# A nanobody loop against a dynein light chain strand

A tyrosine, flanked by a proline and a glutamate on a strand of the target, marked this site on dynein light chain from Cyclophyllidea. The binder was a nanobody whose CDR3 loop lay along that strand. All structures and changes in binding were computed, and none was measured.

Target sequence: MGDERIINIQTDMTDDRRQDMEQIVADAARTSGLSNIRAIASTVKSECDSRYGGNWHCHVGDFFGSSFPYEANTYFYAEMSNICVLVYKYL

Starting nanobody: QVQLAETGGGLVQPGGARTLSCAASESITSFDAMGWYRQAPGKPRELVAEISSDGSTKYGDSLKGRFTISRDNAANTVNLQMNNLAPEDTALYYCNARVPGEPGQIIYWGQGTQVTVSS

This is the structural model for those sequences.
Amino acid sequence: MGDERIINIQTDMTDDRRQDMEQIVADAARTSGLSNIRAIASTVKSECDSRYGGNWHCHVGDFFGSSFPYEANTYFYAEMSNICVLVYKYL
Amino acid sequence: QVQLAETGGGLVQPGGARTLSCAASESITSFDAMGWYRQAPGKPRELVAEISSDGSTKYGDSLKGRFTISRDNAANTVNLQMNNLAPEDTALYYCNARVPGEPGQIIYWGQGTQVTVSS
Repeated sequence: MGDERIINIQTDMTDDRRQDMEQIVADAARTSGLSNIRAIASTVKSECDSRYGGNWHCHVGDFFGSSFPYEANTYFYAEMSNICVLVYKYL
Repeated sequence: QVQLAETGGGLVQPGGARTLSCAASESITSFDAMGWYRQAPGKPRELVAEISSDGSTKYGDSLKGRFTISRDNAANTVNLQMNNLAPEDTALYYCNARVPGEPGQIIYWGQGTQVTVSS
């Protein structure tokens, strides 16, 4: 049984959206399991598209650098166990 | 937090012209680019015009050279001159700004201004 804590959050989201995102990410990881990173990414993206509309993106992995354009109030990065989750909206 | 305000929309007859203006709440000299997009009902949002900090411009493919974007740093605005308007140009026109940020460029949008070309 794993403990899935979200730490090291970096985001420009408002508090309400940030809290939603934390729950979305935690739920996706719980449902899919931490080793199924493709399913986590797909689930997070689908939930964001459904809740917020538009074209959301999610990347999940254990170590990466990134640089990308994103809409204000849509950037979310966090760590969970030994994986990193990156979420944002662009076009 | 950047705020963008579009003005200049309204009803226009076919063949007519109209200038849209976008005012920014912060100095636009520090932005990477500003631009205009439009969205008609049931269609995806599409690029109309973009002007970069170095003055270079880019236009959407469907405009046939009828639109011109310009930037006025002193007035802190970006303007879109639209000529020879047709019913297919009817859309909600949005201003955007591409601003340096972390981990990359942050995109801000205005609320949009409606342009309606009567049949």

Numbering runs sequentially along each chain, without an antibody scheme. Every replacement was in the binder, within CDR3 unless noted, and was made on the best design so far, called the working design.

## The strand pairing and its neighbours

I107N replaced a binder isoleucine that paired its backbone with target Tyr70 and Ala72 and rested against Tyr70 and Tyr90. Against the working design, it was predicted to leave a poorer binder. Asn107 kept the pairing but traded the aromatic contacts for target Glu71, to which framework Trp109 gained a hydrogen bond. A polar amide probably covered the rings less well.

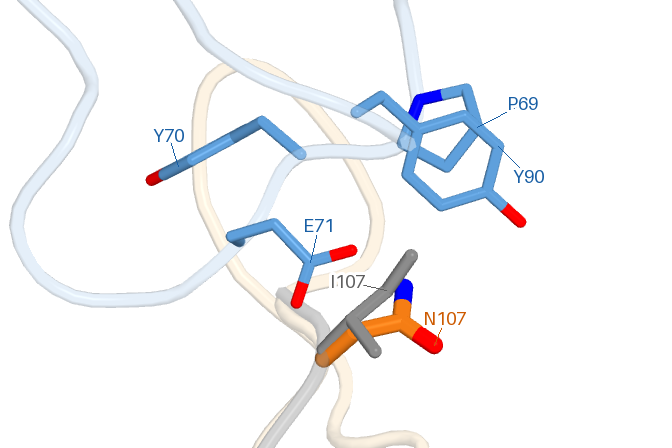
I107N beside target Pro69, Tyr70, Glu71 and Tyr90, with the old side chain gray, the new one orange and target residues blue. Only one of the repeated predictions is pictured each time, with dashes for its possible hydrogen bonds; some don't hold up in repeat predictions, and the text doesn't count them.

Q105E altered a glutamine that lay against target Pro69 and paired backbones with Tyr70. The variant's modelled hold was neither firmer nor looser, and the working design stayed. Glu105 made the same contacts, which apparently did not depend on charge.

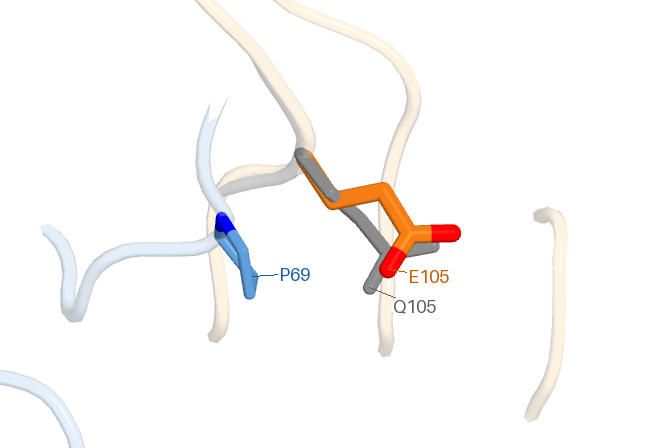
Q105E beside target Pro69.

Y108R exchanged a tyrosine resting on target Ala72. Afterwards, the predicted affinity was lower. Arg108 still touched Ala72 and binder Trp109 gained a hydrogen bond to target Glu71, so the contacts did not explain the loss.

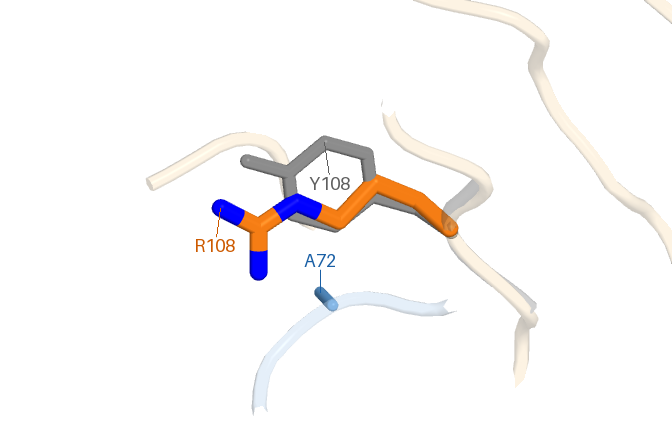
Y108R beside target Ala72.

I106L+Y108R repeated that replacement and also changed Ile106, which sat against target Tyr70 and Ala72. The pair was predicted to leave a far poorer binder, with no reliable placement on the target. Since Y108R alone had cost less, leucine's different branching probably added to the damage.

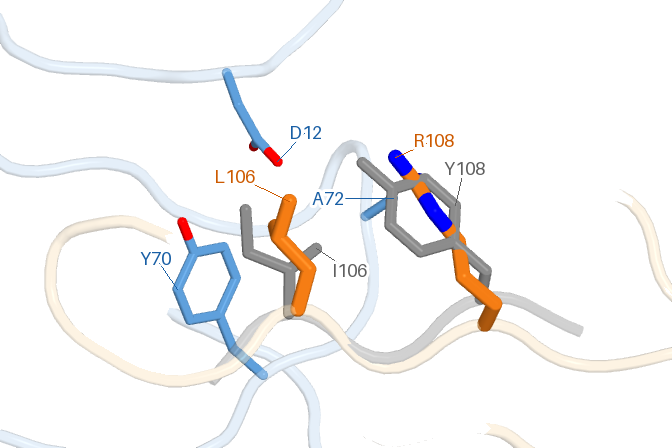
I106L+Y108R with target Asp12, Tyr70 and Ala72.

## The loop tip and the strand together

In E102K+P103Q+I106M+I107N, both isoleucines changed along with the loop tip. There, binder Glu102 had a backbone hydrogen bond to target Tyr70, while Pro103 had one to Ser67 and nestled against Phe68, Tyr70 and Tyr75. The computed hold was far looser than the working design's. No dependable complex emerged, and the loss could not be assigned to one replacement.

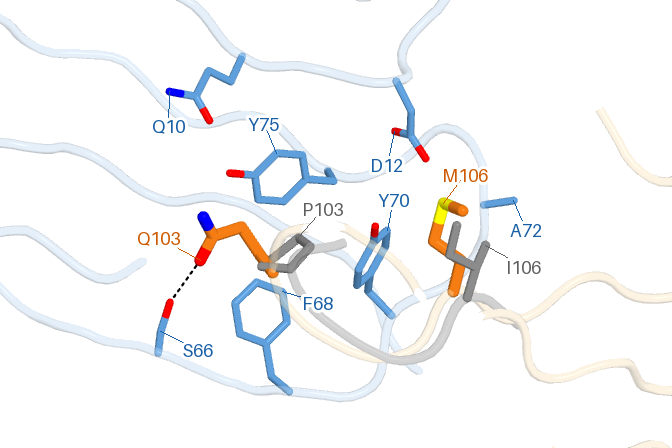
P103Q and I106M with target Phe68, Tyr70, Ala72 and Tyr75.

E102L+P103A+I106H+Y108G changed the same tip residues and the binder side chains resting on target Ala72. The predicted affinity fell steeply, and the binder's position became uncertain. Alanine and glycine may have removed packing surface while making the loop more flexible.

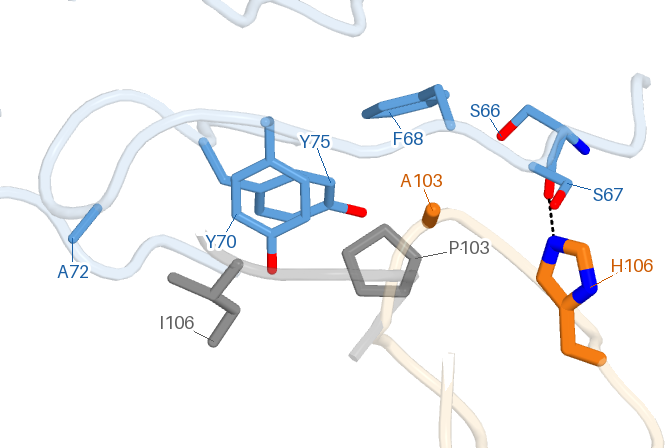
P103A and I106H with target Ser67, Phe68, Tyr70, Ala72 and Tyr75.

I106N changed only the isoleucine against target Tyr70 and Ala72. It was predicted to give a far poorer binder, with no trustworthy docking arrangement. This isolated position 106 as sensitive, plausibly because a polar amide suited neither an aromatic ring nor a methyl group.

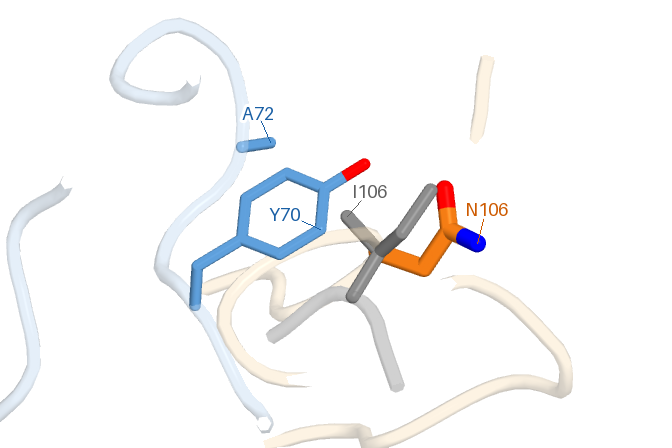
I106N laid onto the earlier design's pose, beside target Tyr70 and Ala72.

E102D+I107F shortened the glutamate bonded to target Tyr70 and enlarged the isoleucine lying against Tyr70 and Tyr90. The modelled hold was looser. Backbone bonds survived at both positions, and Phe107 met target Pro69 and Tyr90 but no longer packed against Tyr70. The rigid ring may have fitted less well, although Asp102 was not tested separately.

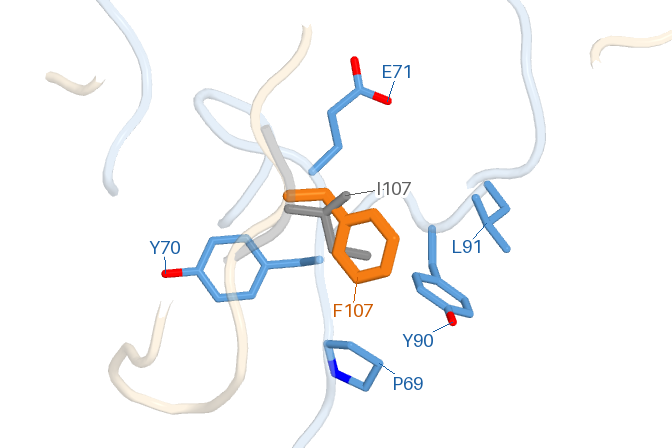
I107F with target Pro69, Tyr70, Glu71, Tyr90 and Leu91.

## Around target Pro69 and Tyr75

R98D+E102D+P103R+Q105Y changed Arg98, which only grazed target Tyr90, along with the tip residues at Tyr70 and the glutamine on Pro69. The predicted affinity was lower. Neither aspartate made lasting contact, while Tyr105 kept the glutamine's role. Arg103 hydrogen-bonded to target Gln10 and Tyr75, lay against Tyr75 and paired backbones with Phe68. These gains perhaps failed to repay the tip's lost contacts with Tyr70.

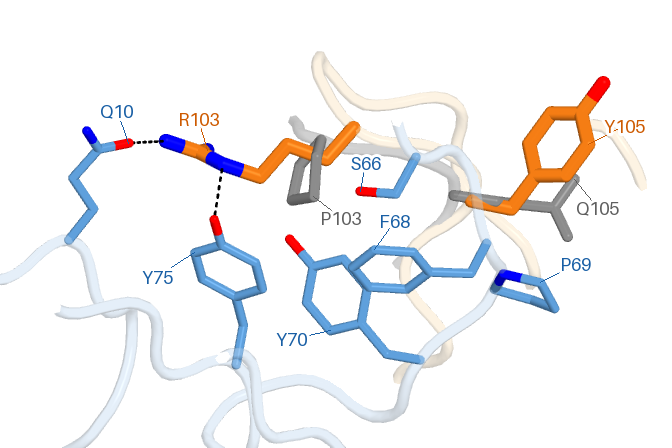
P103R and Q105Y with target Gln10, Phe68, Pro69, Tyr70 and Tyr75.

V99I+E102N+P103H+Q105E changed those tip and strand positions again, plus Val99, which had no stable target contact. Binding was predicted to be about unchanged, so the working design stayed. Ile99 and Asn102 stood clear of the target, and Glu105 behaved as before. His103 paired backbones with target Phe68 and both touched and hydrogen-bonded to Tyr75, while binder Ile107 reached Pro69. Gains and losses seemed to balance.

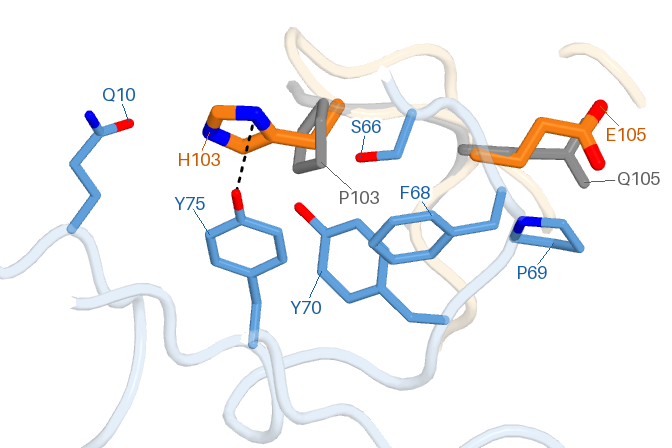
P103H and Q105E with target Gln10, Phe68, Pro69, Tyr70 and Tyr75.

R98W+E102W+P103F+I106W put aromatic rings in place of the arginine near target Tyr90 and of residues contacting Tyr70. The computed hold was far looser, and no convincing complex formed. Crowding at the sensitive position 106 was one possible cause, but it was not isolated.

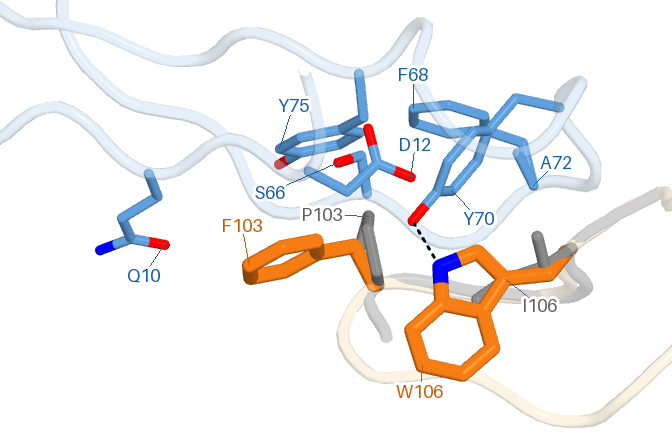
P103F and I106W with target Phe68, Tyr70, Ala72 and Tyr75.

R98F+Q105E replaced the arginine skimming target Tyr90 and the glutamine on Pro69. The predicted affinity was higher, and this became the working design. Phe98 settled against Pro69, Glu105 kept the existing contacts, and binder Ile107 additionally reached target Pro69, Glu71 and Leu91. Because Q105E alone had been neutral, the gain probably came from Phe98, whose flat, nonpolar face suited a proline ring.

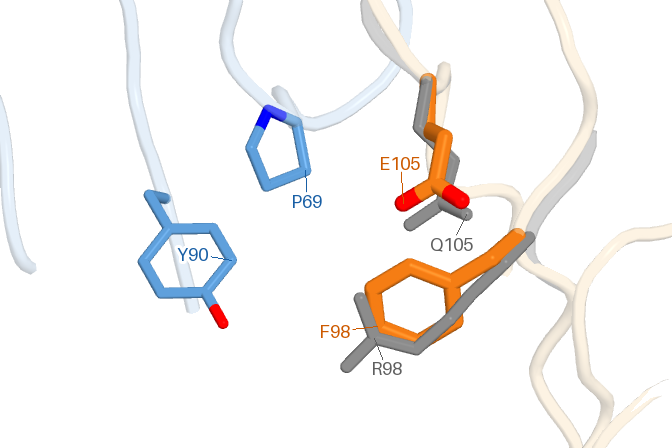
R98F+Q105E with target Pro69 and Tyr90.

## The turn and the far end of CDR3

P103N+Y108F replaced the proline among target Phe68, Tyr70 and Tyr75 and removed the hydroxyl from the ring on Ala72. Against the new working design, it was predicted to leave a poorer binder. Phe108 still touched Ala72. Asn103 packed only against Tyr75, though it and Glu105 paired backbones with Phe68. Binder Glu102 lost its bond to target Tyr70, and Ile107 and Trp109 left Leu91. The thinner packing may have outweighed the added pairing.

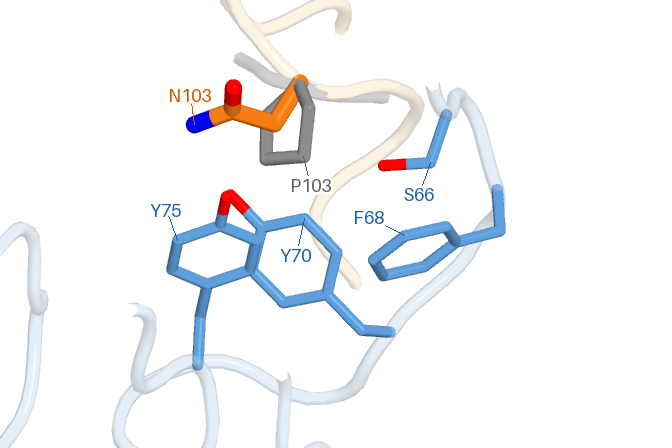
P103N with target Ser66, Phe68, Tyr70 and Tyr75.

F98R+G104A+I107V+Y108W changed the phenylalanine on target Pro69, a glycine brushing Ser67, Phe68 and Tyr70, the broadly packed Ile107 and the tyrosine on Ala72. The modelled hold was far looser, with no credible binding geometry. Giving up Phe98 probably contributed, but the separate effects were unresolved.

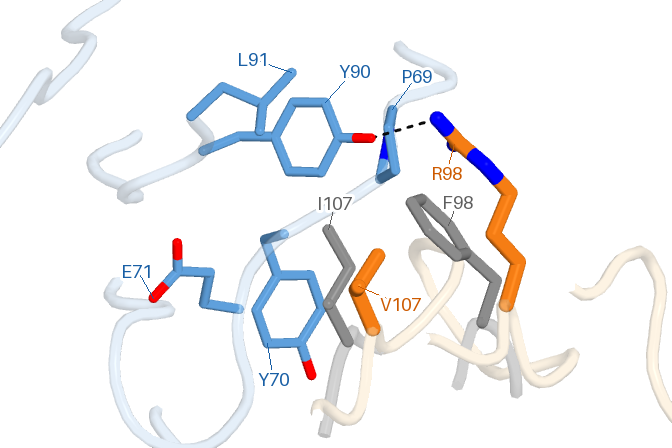
F98R and I107V with target Pro69, Tyr70, Glu71, Tyr90 and Leu91.

G104P changed only that glycine, which lightly touched target Ser67, Phe68 and Tyr70. The predicted affinity dropped sharply, and the binder could not be placed reliably. The turn may have needed backbone angles or close clearance that glycine allowed and proline did not.

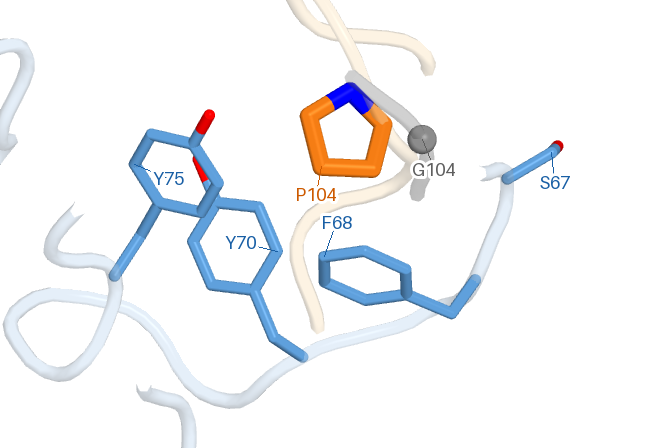
G104P with target Ser67, Phe68, Tyr70 and Tyr75.

P103W replaced the proline bonded to target Ser67 and nestled against Phe68, Tyr70 and Tyr75. It was predicted to make a better binder and was carried forward. Trp103 kept the packing on both tyrosines, extended it to target Gln10 and Thr11, and hydrogen-bonded to Gln10. Binder Glu105 gained backbone pairing with Phe68, while Glu102 lost its bond to Tyr70. The large indole apparently bridged the strand and a neighbouring target loop.

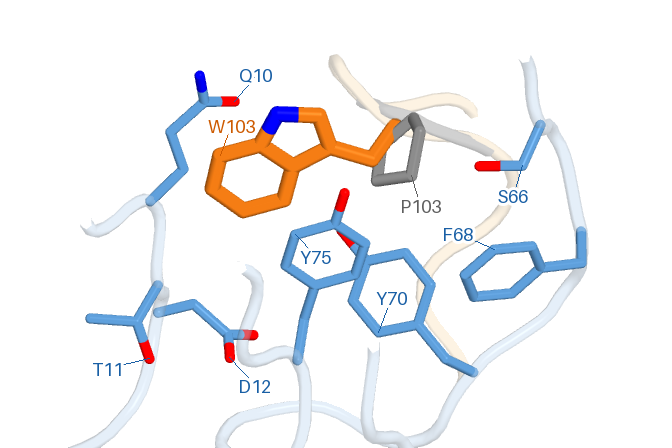
P103W with target Gln10, Thr11, Asp12, Phe68, Tyr70 and Tyr75.

W103N exchanged that tryptophan, spanning target Gln10, Thr11, Tyr70 and Tyr75, for a small amide. The computed hold was looser. Asn103 touched both tyrosines and paired backbones with Phe68 but lost Gln10 and Thr11, supporting the idea that the indole's reach mattered.

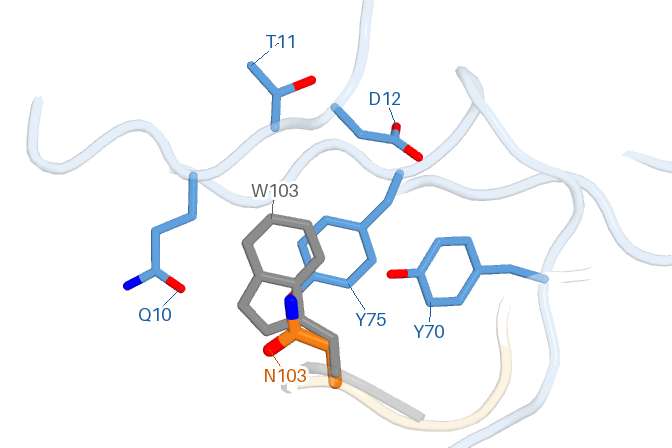
W103N with target Gln10, Thr11, Asp12, Tyr70 and Tyr75.

## Beside target Ala72 and the C-terminus

N96D+Y108N changed an asparagine in faint contact with target Leu91 and the tyrosine on Ala72. The predicted affinity was much lower. Asp96 made no persistent contact, and Asn108 scarcely reached Ala72. Lost ring packing or a new negative charge near the target's C-terminus could each have contributed.

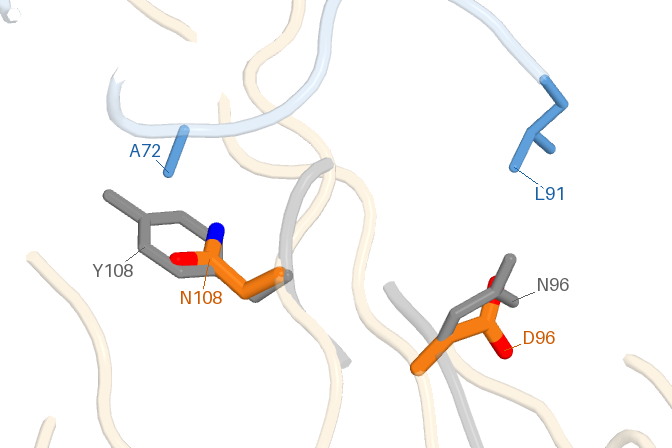
N96D+Y108N with target Ala72 and Leu91.

D32N+G101S+I106A+I107L changed Asp32 in CDR1 and Gly101, neither in steady contact, and both isoleucines. Ile106 lay on target Tyr70 and Ala72, while Ile107 touched Pro69, Tyr70, Glu71, Tyr90 and Leu91. The combination was predicted to make a better binder and became the working design.

Asn32 stayed off the target, Ser101 hydrogen-bonded to Tyr70, and Ala106 preserved the isoleucine's contacts. Leu107 kept the backbone pairing but packed only against Glu71 and Tyr90. Elsewhere, binder Gln1 hydrogen-bonded to target Asn73, Phe98 reached Tyr90, and Trp103 reached Asp12. A smaller residue at 106 may have let the loop sit closer, though no single replacement could be credited.

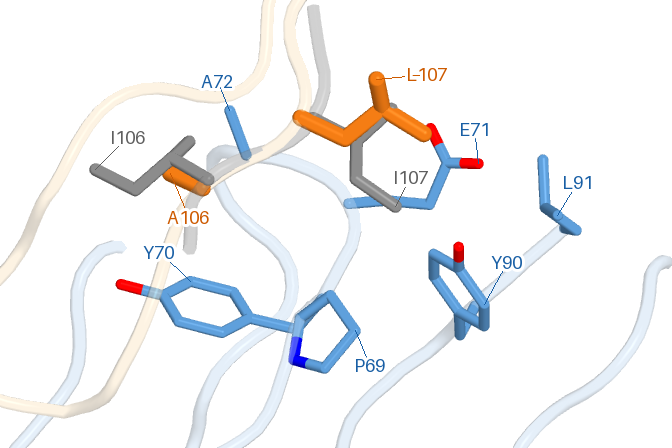
I106A and I107L with target Pro69, Tyr70, Glu71, Ala72, Tyr90 and Leu91.

## What the target asks of a binder

That design was the best overall, carrying D32N+R98F+G101S+P103W+Q105E+I106A+I107L. It was predicted to bind far better than the start, with a confidently modelled interface.

Final nanobody: QVQLAETGGGLVQPGGARTLSCAASESITSFNAMGWYRQAPGKPRELVAEISSDGSTKYGDSLKGRFTISRDNAANTVNLQMNNLAPEDTALYYCNAFVPSEWGEALYWGQGTQVTVSS

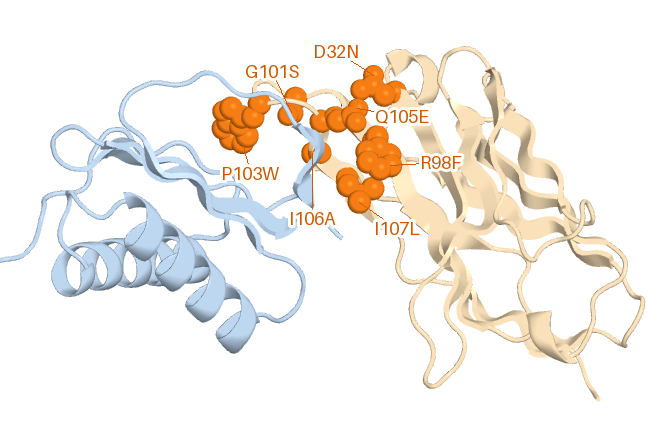
The whole final complex, with the target pale blue, the binder pale orange and side chains differing from the start as orange spheres.

The predictions favored a CDR3 whose backbone at 105 and 107 paired with target Phe68, Tyr70 and Ala72. Around that pairing, they favored phenylalanine at 98 against Pro69 and Tyr90, and tryptophan at 103 reaching from Tyr70 and Tyr75 to the Gln10 loop. Binder position 105 accepted glutamine or glutamate. Position 106 suited isoleucine or alanine, and 107 isoleucine or leucine, although alanine and leucine appeared there only together, alongside Asn32 and the hydrogen-bonding Ser101.

The predictions also favored keeping Gly104 and Tyr108. Single replacements argued against proline at 104, arginine at 108 and asparagine at 103, 106 or 107, while combinations cast doubt on leucine or larger residues at 106. Added hydrogen bonds did not by themselves ensure better predicted binding, and the clearest gains came where a ring covered more of the target with the strand pairing intact.